# Substitutions in a minibinder against a VCBS repeat-containing protein

The site on this bacterial VCBS repeat-containing protein mixes aromatic and aliphatic side chains with charged ones across strands, loops and a short helix. A helical binder has to cover the nonpolar surface without leaving buried polar groups unpaired. All structures and binding outcomes here were computed, and none was measured.

Target sequence: MVRKALLTIAAAVLALSLTGPTPDAQYPAPAPDFQLRTFFSVRSARPDDTVPDVWREQFEKDDGSPLKSVPVDLDGDGKDEKFVLCGVPAASGAYQWLVYDPARNIARGIVAGAIIFVGRETDGGLPRLETYWKQGGDMSIVYRYAYAKGRYARNGTRALTLWEASEYFRAKPPLDLERELAEIR

Starting 69-residue binder: MSKSERIAAELRELVRSYIRSGRSDRPAFIRKAQFYLEQAKDLPPEKQAELLQELFDAFYDAVVERARQ

Predicted structure:
């Protein structure tokens, strides 16, 4: 009874991750056509004081430190977009990233993941994304996104065991998942 | 209609109201969000993950709407 009164949204998301159903349910086969262009992770993010105030004020930072971002030239026009690491609670490695185009001053949605894989295939000039994060226990989540109607929209979700994740990413560049997921200070 | 669709709709409205109010009552928001997320515990892992993205999308939509004011 008392535990519901003590949970925060971050703790509730963690509890969901730790107590979720058995992961052996049906999952779709990996799409064989995700052609990796590049990737980055939470470890790639660096301080960035250029994030517009409308987004900065939504991220509740205790100490006023700059938000972090990763610059990526998503549409190949020589001008980087930014993946801004949000202050929305991140549970079990489901960090939220605002996709922001500073050259056009356009937000393009929020995507979730500890590791972001950027594909070569595009929709409307913007690459498809695949993301990875640990939900808890030995469960991992893979999201897929495509750009549609002015924002990245999730169009695929898979839950993987640790072994399934290692097989799923064998065709990716070699990754040290433990290193890429190491705590960010 | 479905349980997951009902939970998603409730979470979306909860987030929208919270952001529109300027985050006026964070403890109430957290308590209500926990109530709906607790109902999701028996869903498959993929459905639980989809609800998390619904929460992120609802937050994004509410922020964009407020920024246009």
């Amino acid at each position: 009874m008392v535990r519901k009164a003590l949970l925060t949204i971050a703790a509730a998301v963690l509890a969901l991750s730790l107590t979720g159903p058995t992961p052996d349910a049906q999952y779709p086969a990996p799409a064989p056509d995700f052609q990796l262009r590049t990737f980055f992770s939470v470890r790639s993010a660096r301080p960035d004081d250029t994030v517009p105030d409308v987004w900065r004020e939504q991220f509740e930072k205790d100490d006023g430190s700059p938000l972090k971002s990763v610059p990526v030239d998503l549409d190949g026009d020589g001008k980087d977009e930014k993946f801004v690491l949000c202050g929305v609670p991140a549970a079990s490695g489901a960090y939220q990233w605002l996709v922001y185009d500073p050259a056009r001053n356009i937000a393009r949605g929020i995507v979730a993941g500890a590791i972001i894989f950027v594909g070569r295939e595009t929709d409307g000039g913007l690459p498809r994304l695949e993301t990875y994060w640990k939900q808890g226990g030995d469960m991992s989540i893979v999201y897929r996104y495509a750009y549609a109607k002015g924002r990245y929209a999730r169009n695929g979700t898979r839950a993987l065991t640790l072994w399934e994740a290692s097989e799923y990413f064998r065709a990716k560049p070699p990754l040290d998942l433990e290193r890429e997921l190491a705590e960010i200070r | 209609m479905s349980k997951s669709e009902r939970i998603a709709a409730e979470l979306r409205e909860l987030v929208r109201s919270y952001i529109r109010s300027g985050r006026s009552d964070r403890p109430a928001f957290i308590r209500k969000a926990q109530f709906y997320l607790e109902q999701a515990k028996d869903l498959p892992p993929e459905k639980q993950a989809e609800l998390l993205q619904e929460l992120f999308d609802a937050f994004y939509d509410a922020v964009v709407e407020r920024a246009r004011q």

Each round made substitutions in the incumbent, the best binder up to that point, and was compared with it.

## 1. Positions 53 and 56

Q to A at position 53 and F to E at position 56 were predicted to weaken binding. Binder Q53 had hydrogen-bonded to target Y145 and the I110 backbone, while binder F56 lay against target Q96 and A112. The variant could not be placed reliably. Burying a carboxylate in place of the ring may have been costly, but the two effects were not separated.

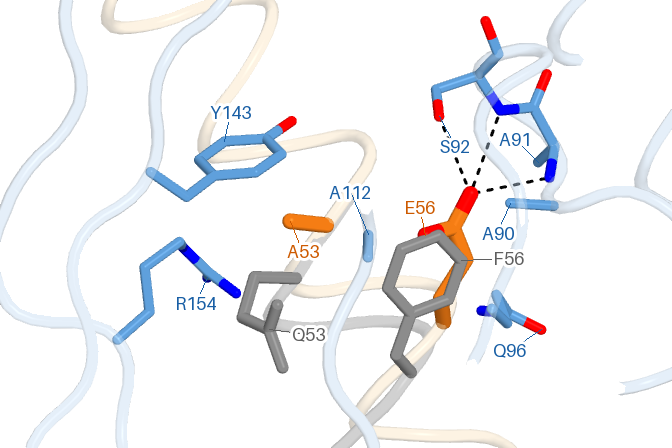
Q to A at 53 and F to E at 56 near target Q96, A112 and Y143, with old side chains gray, new ones orange and target residues blue. Each close-up shows one of several predicted models, with close polar atoms joined by dashes; the description keeps to bonds found in a majority of the models.

## 2. Positions 41, 55, 59 and 60

K to N at position 41, L to A at 55, F to W at 59 and Y to A at 60 gave a large predicted loss. No dependable binding geometry emerged. Binder Y60 had nestled among target W55, L98, A107, G109, I110 and R151, a space alanine could hardly fill. That was a plausible cause, though the other substitutions may have contributed.

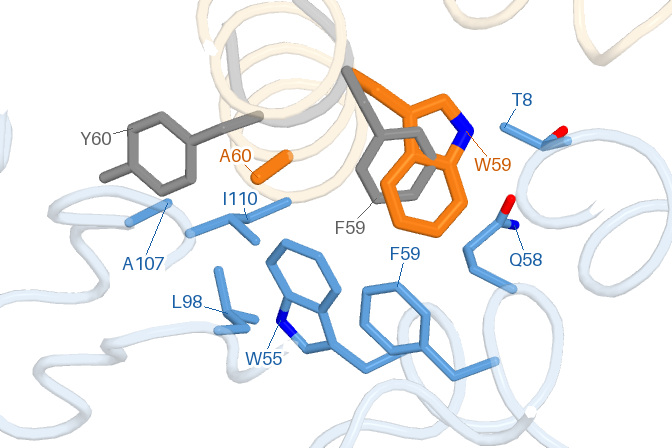
Y to A at 60 and F to W at 59 beside target W55, Q58, L98 and I110.

## 3. Position 49

A to M at position 49 was predicted to destabilize the complex severely. Binder A49, on helix 3, had sat against target I141 and Y143, with its backbone hydrogen-bonded to Y143. The variant had no trustworthy placement, suggesting that this close approach left little room for a long side chain.

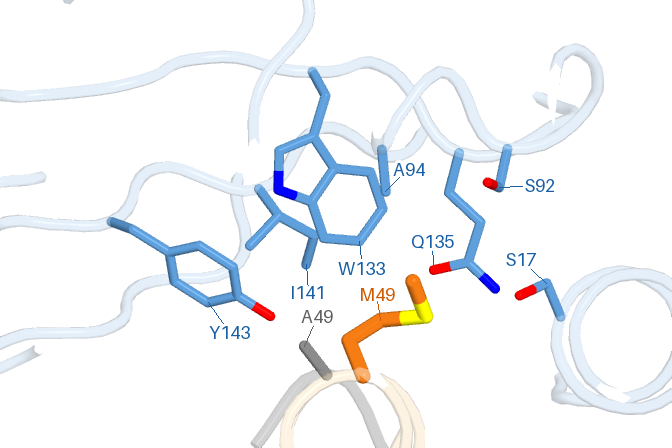
A to M at 49 beside target W133, I141 and Y143.

## 4. Positions 41, 45, 50 and 60

With K to Q at position 41, P to E at 45, E to A at 50 and Y to F at 60, predicted binding was much weaker. The changes removed the carboxylate that paired binder E50 with target R154, and the binder Y60 hydroxyl, the likely partner of the target A107 and G109 backbone. The docking was uncertain, and no single substitution could be blamed.

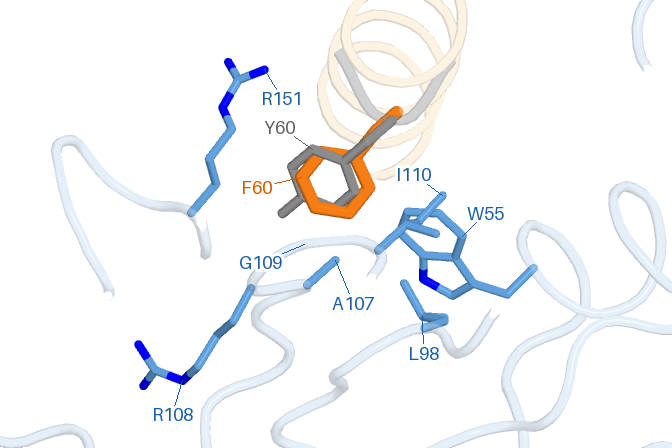
Y to F at 60 among target W55, L98, A107 and G109.

## 5. Positions 38, 50, 55 and 64

E to D at position 38, E to Q at 50, L to M at 55 and V to Y at 64 were predicted to weaken binding greatly. Glutamine could not keep binder E50's salt bridge to target R154, and tyrosine added bulk where binder V64 had met target W55. Without a reliable model of the complex, the cause remained open.

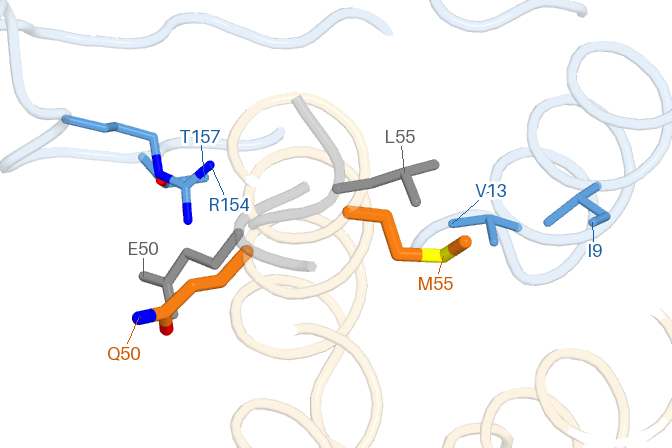
E to Q at 50 and L to M at 55 with target I9, V13, R154 and T157.

## 6. Position 55

L to H at position 55 produced a large predicted gain and became the incumbent. The leucine had only grazed target I9, and the histidine only grazed target V88, P89 and A91, so its own contacts explained little.

The binder shifted, however. Its F29 reached target P89, its F56 reached V88 and its R23 hydrogen-bonded to the E57 backbone, while its E50 lost the salt bridge to R154. The more polar side chain may have favored this new seating.

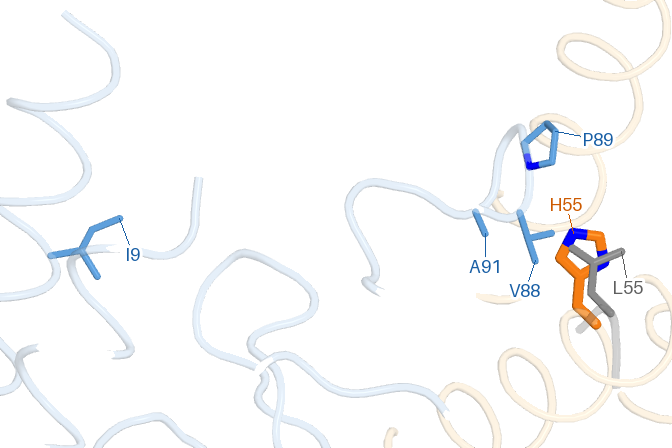
L to H at 55 with target I9, V88, P89 and A91.

## 7. Positions 26 and 46

R to L at position 26 and E to D at 46 were predicted to destabilize the complex strongly. Binder R26 had just brushed target P89, whereas binder E46 lay against R158 and A159 and hydrogen-bonded to the A159 backbone. The variant's placement was unreliable. Aspartate may have been too short for that bond, although losing the arginine could also have mattered.

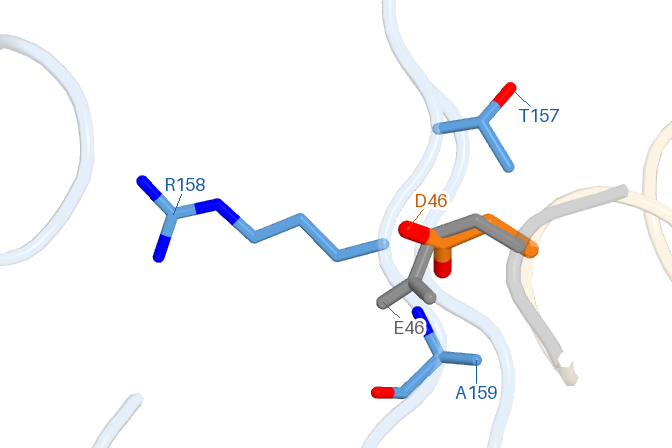
E to D at 46, overlaid on the earlier design's pose, near target T157, R158 and A159.

## 8. Positions 26, 49, 52 and 59

R to W at position 26, A to L at 49, L to F at 52 and F to L at 59 brought a large predicted loss. No convincing complex was modelled. Bulk increased where binder A49 met target I141 and where binder L52 met W133 and Q135. Crowding at 49 would agree with round 3, but was not isolated here.

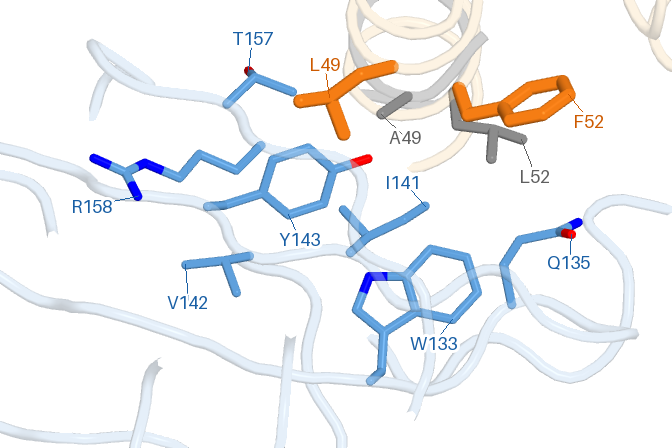
L to F at 52 and A to L at 49, overlaid on the earlier design's pose, near target W133, Q135, I141 and Y143.

## 9. Positions 30, 34, 59 and 60

I to R at position 30, Q to N at 34, F to H at 59 and Y to F at 60 were predicted to strengthen binding, and all four were carried forward. Binder N34 gained a hydrogen bond to the target A91 backbone. Binder H59 gave up packing against target V88 and P89 but bonded to Q58. Binder R30 left target A90 for light contact around E60 and D62.

Binder F60 occupied the tyrosine's pocket without its backbone hydrogen bonds, which suggested that the hydroxyl was dispensable. Credit belonged to the set as a whole.

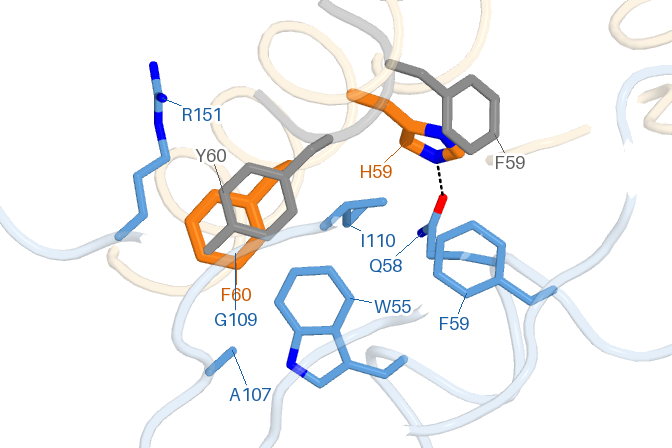
Y to F at 60 and F to H at 59 with target W55, Q58, A107 and I110.

## 10. Position 26

R to K at position 26 left predicted binding about the same, so arginine stayed. Lysine kept the hydrogen bonds to the backbone of target E57 and E60, but lost the packing on E60 and the salt bridge to D62. A long, positive hydrogen-bond donor appeared to be enough.

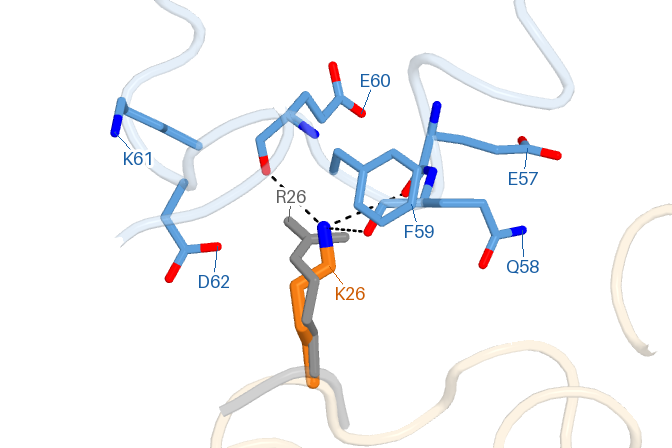
R to K at 26 beside target E57, E60 and D62.

## 11. Position 60

Predicted binding was far weaker after F to A at position 60. The ring had rested among target W55, L98, R151 and the strand from A107 to I110, and without it the binder found no dependable position. This single substitution pointed to the ring as a hydrophobic anchor.

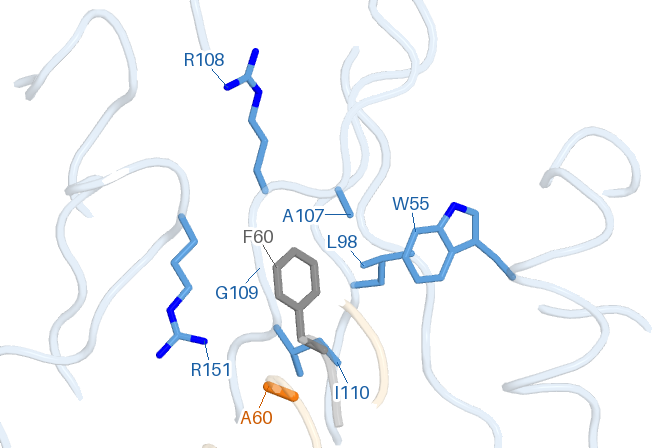
F to A at 60 among target W55, L98, I110 and R151.

## 12. Positions 32, 50, 53 and 61

K to R at position 32, E to D at 50, Q to A at 53 and D to N at 61 made little predicted difference and were not kept. Binder A53 lost the hydrogen bonds to target I110 and Y145, and binder N61 replaced a salt bridge to R151 with a hydrogen bond. Binder D50 gained bonds to target R154 and T157, perhaps compensating, while position 32 made no lasting contact.

Tolerance of alanine at 53 made the glutamate at 56 the likelier problem in round 1, though the background differed.

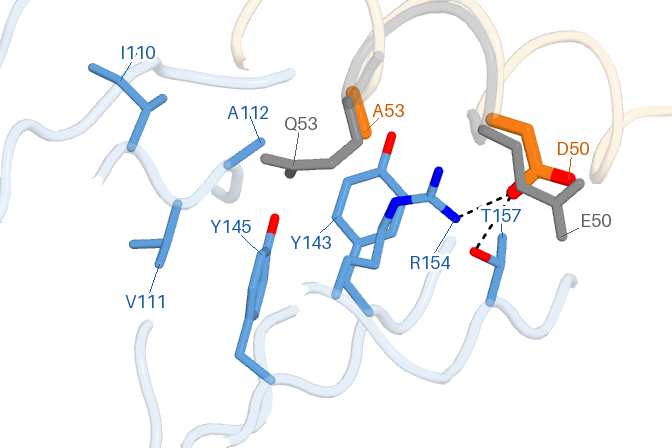
Q to A at 53 and E to D at 50 near target Y143, Y145, R154 and T157.

## 13. Positions 23 and 33

R to G at position 23 and A to V at 33 were predicted to stabilize the complex, giving a new incumbent. Binder R23, in a loop, had formed a salt bridge with target E57, yet neither new residue touched the target consistently.

Elsewhere, binder P27 met target D62, binder R30 bonded to the Q58 backbone, and binder H59 moved its packing from target F59 to Q58. The benefit was probably indirect, perhaps through loop flexibility or helix packing.

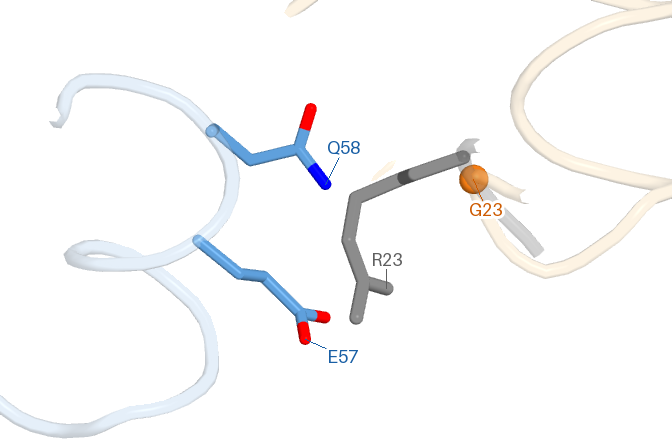
R to G at 23 near target E57 and Q58.

## 14. Position 45

P to I at position 45 gave a predicted loss. Isoleucine touched target Q135 and I141 as well as M139, but the binder's backbone hydrogen bond to Q135 disappeared, as did the packing of binder E46 on T157. Proline may have held this end of helix 3 in a more suitable shape.

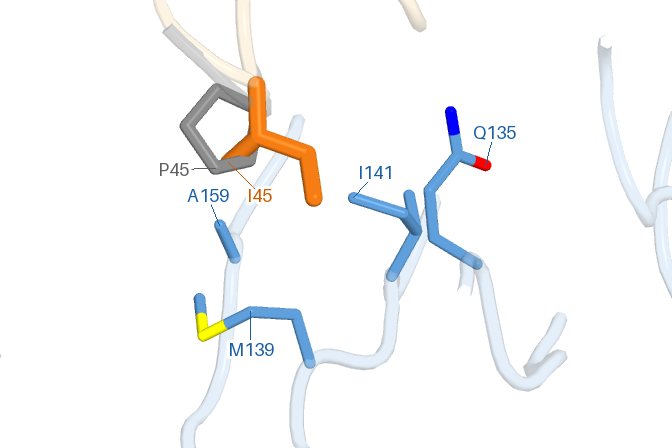
P to I at 45 beside target Q135, M139 and I141.

## 15. Position 64

Predicted binding was essentially unchanged by V to I at position 64, and valine remained. Both branched side chains rested on target W55, and the extra carbon found no new partner.

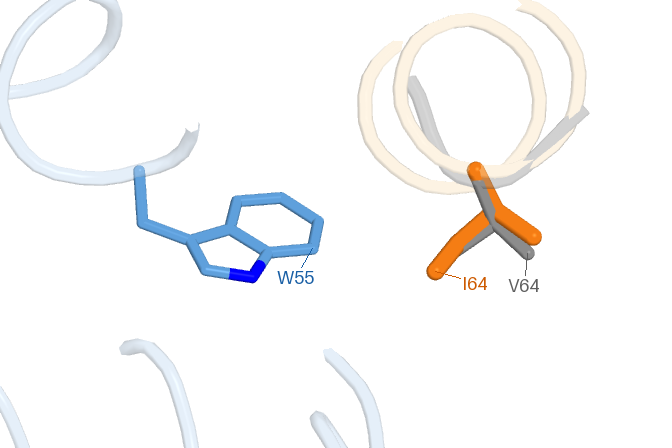
V to I at 64 against target W55.

## 16. Positions 46 and 52

E to R at position 46 and L to N at 52 were predicted to weaken binding sharply. Binder R46 kept contact with target T157 but lost R158 and A159, including the backbone hydrogen bond. Binder N52 added a bond to target S92, while binder F56 lost contact with A112. Reversing the charge near target R158 was a plausible cause, though it was not tested alone.

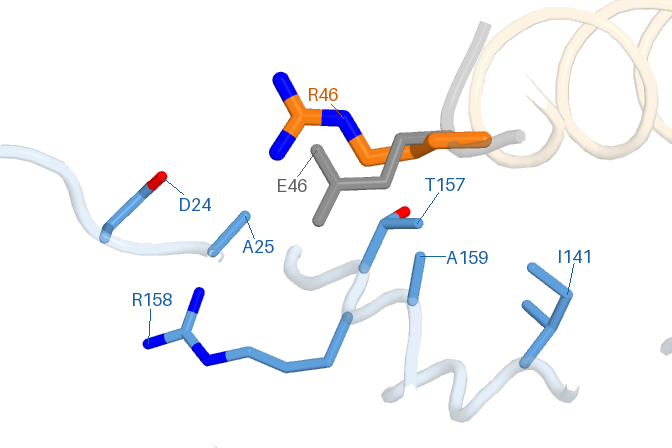
E to R at 46 near target T157, R158 and A159.

## The final design

The best design came from round 13, with predicted binding much stronger than at the start and a confidently modelled interface. It carried the substitutions from rounds 6, 9 and 13.

Final binder: MSKSERIAAELRELVRSYIRSGGSDRPAFRRKVNFYLEQAKDLPPEKQAELLQEHFDAHFDAVVERARQ

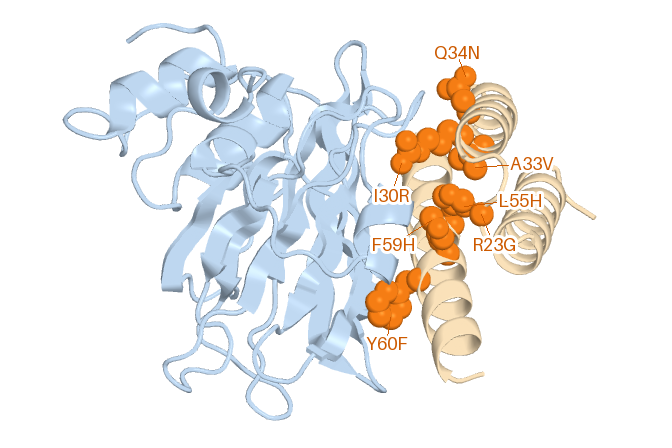
The final complex, with the target pale blue, the binder pale orange and side chains that differ from the start as orange spheres.

## What the predictions favored

Helix 3 carried most of the interface. The predictions favored an aromatic ring at binder position 60, in the pocket beside target W55 and I110, and a small residue at 49 against I141 and Y143. They also favored proline at 45 and histidine at 55, the latter apparently for how it seated the binder. Valine or isoleucine served at 64. Binder E46 near target A159 and binder F56 against A112 seemed worth keeping, although neither was changed alone.

Around this core, the preferred design placed binder R26 and R30 against the target's acidic stretch from E57 to D62, with lysine acceptable at 26. Binder N34 and H59 supplied hydrogen bonds, and binder D57 and D61 paired with target R151. Glycine at 23 and valine at 33 were favored as a pair.

The predictions argued against removing the ring at 60, enlarging 49 or putting isoleucine at 45, and more tentatively against a negative charge at 56 or a shorter or positive side chain at 46.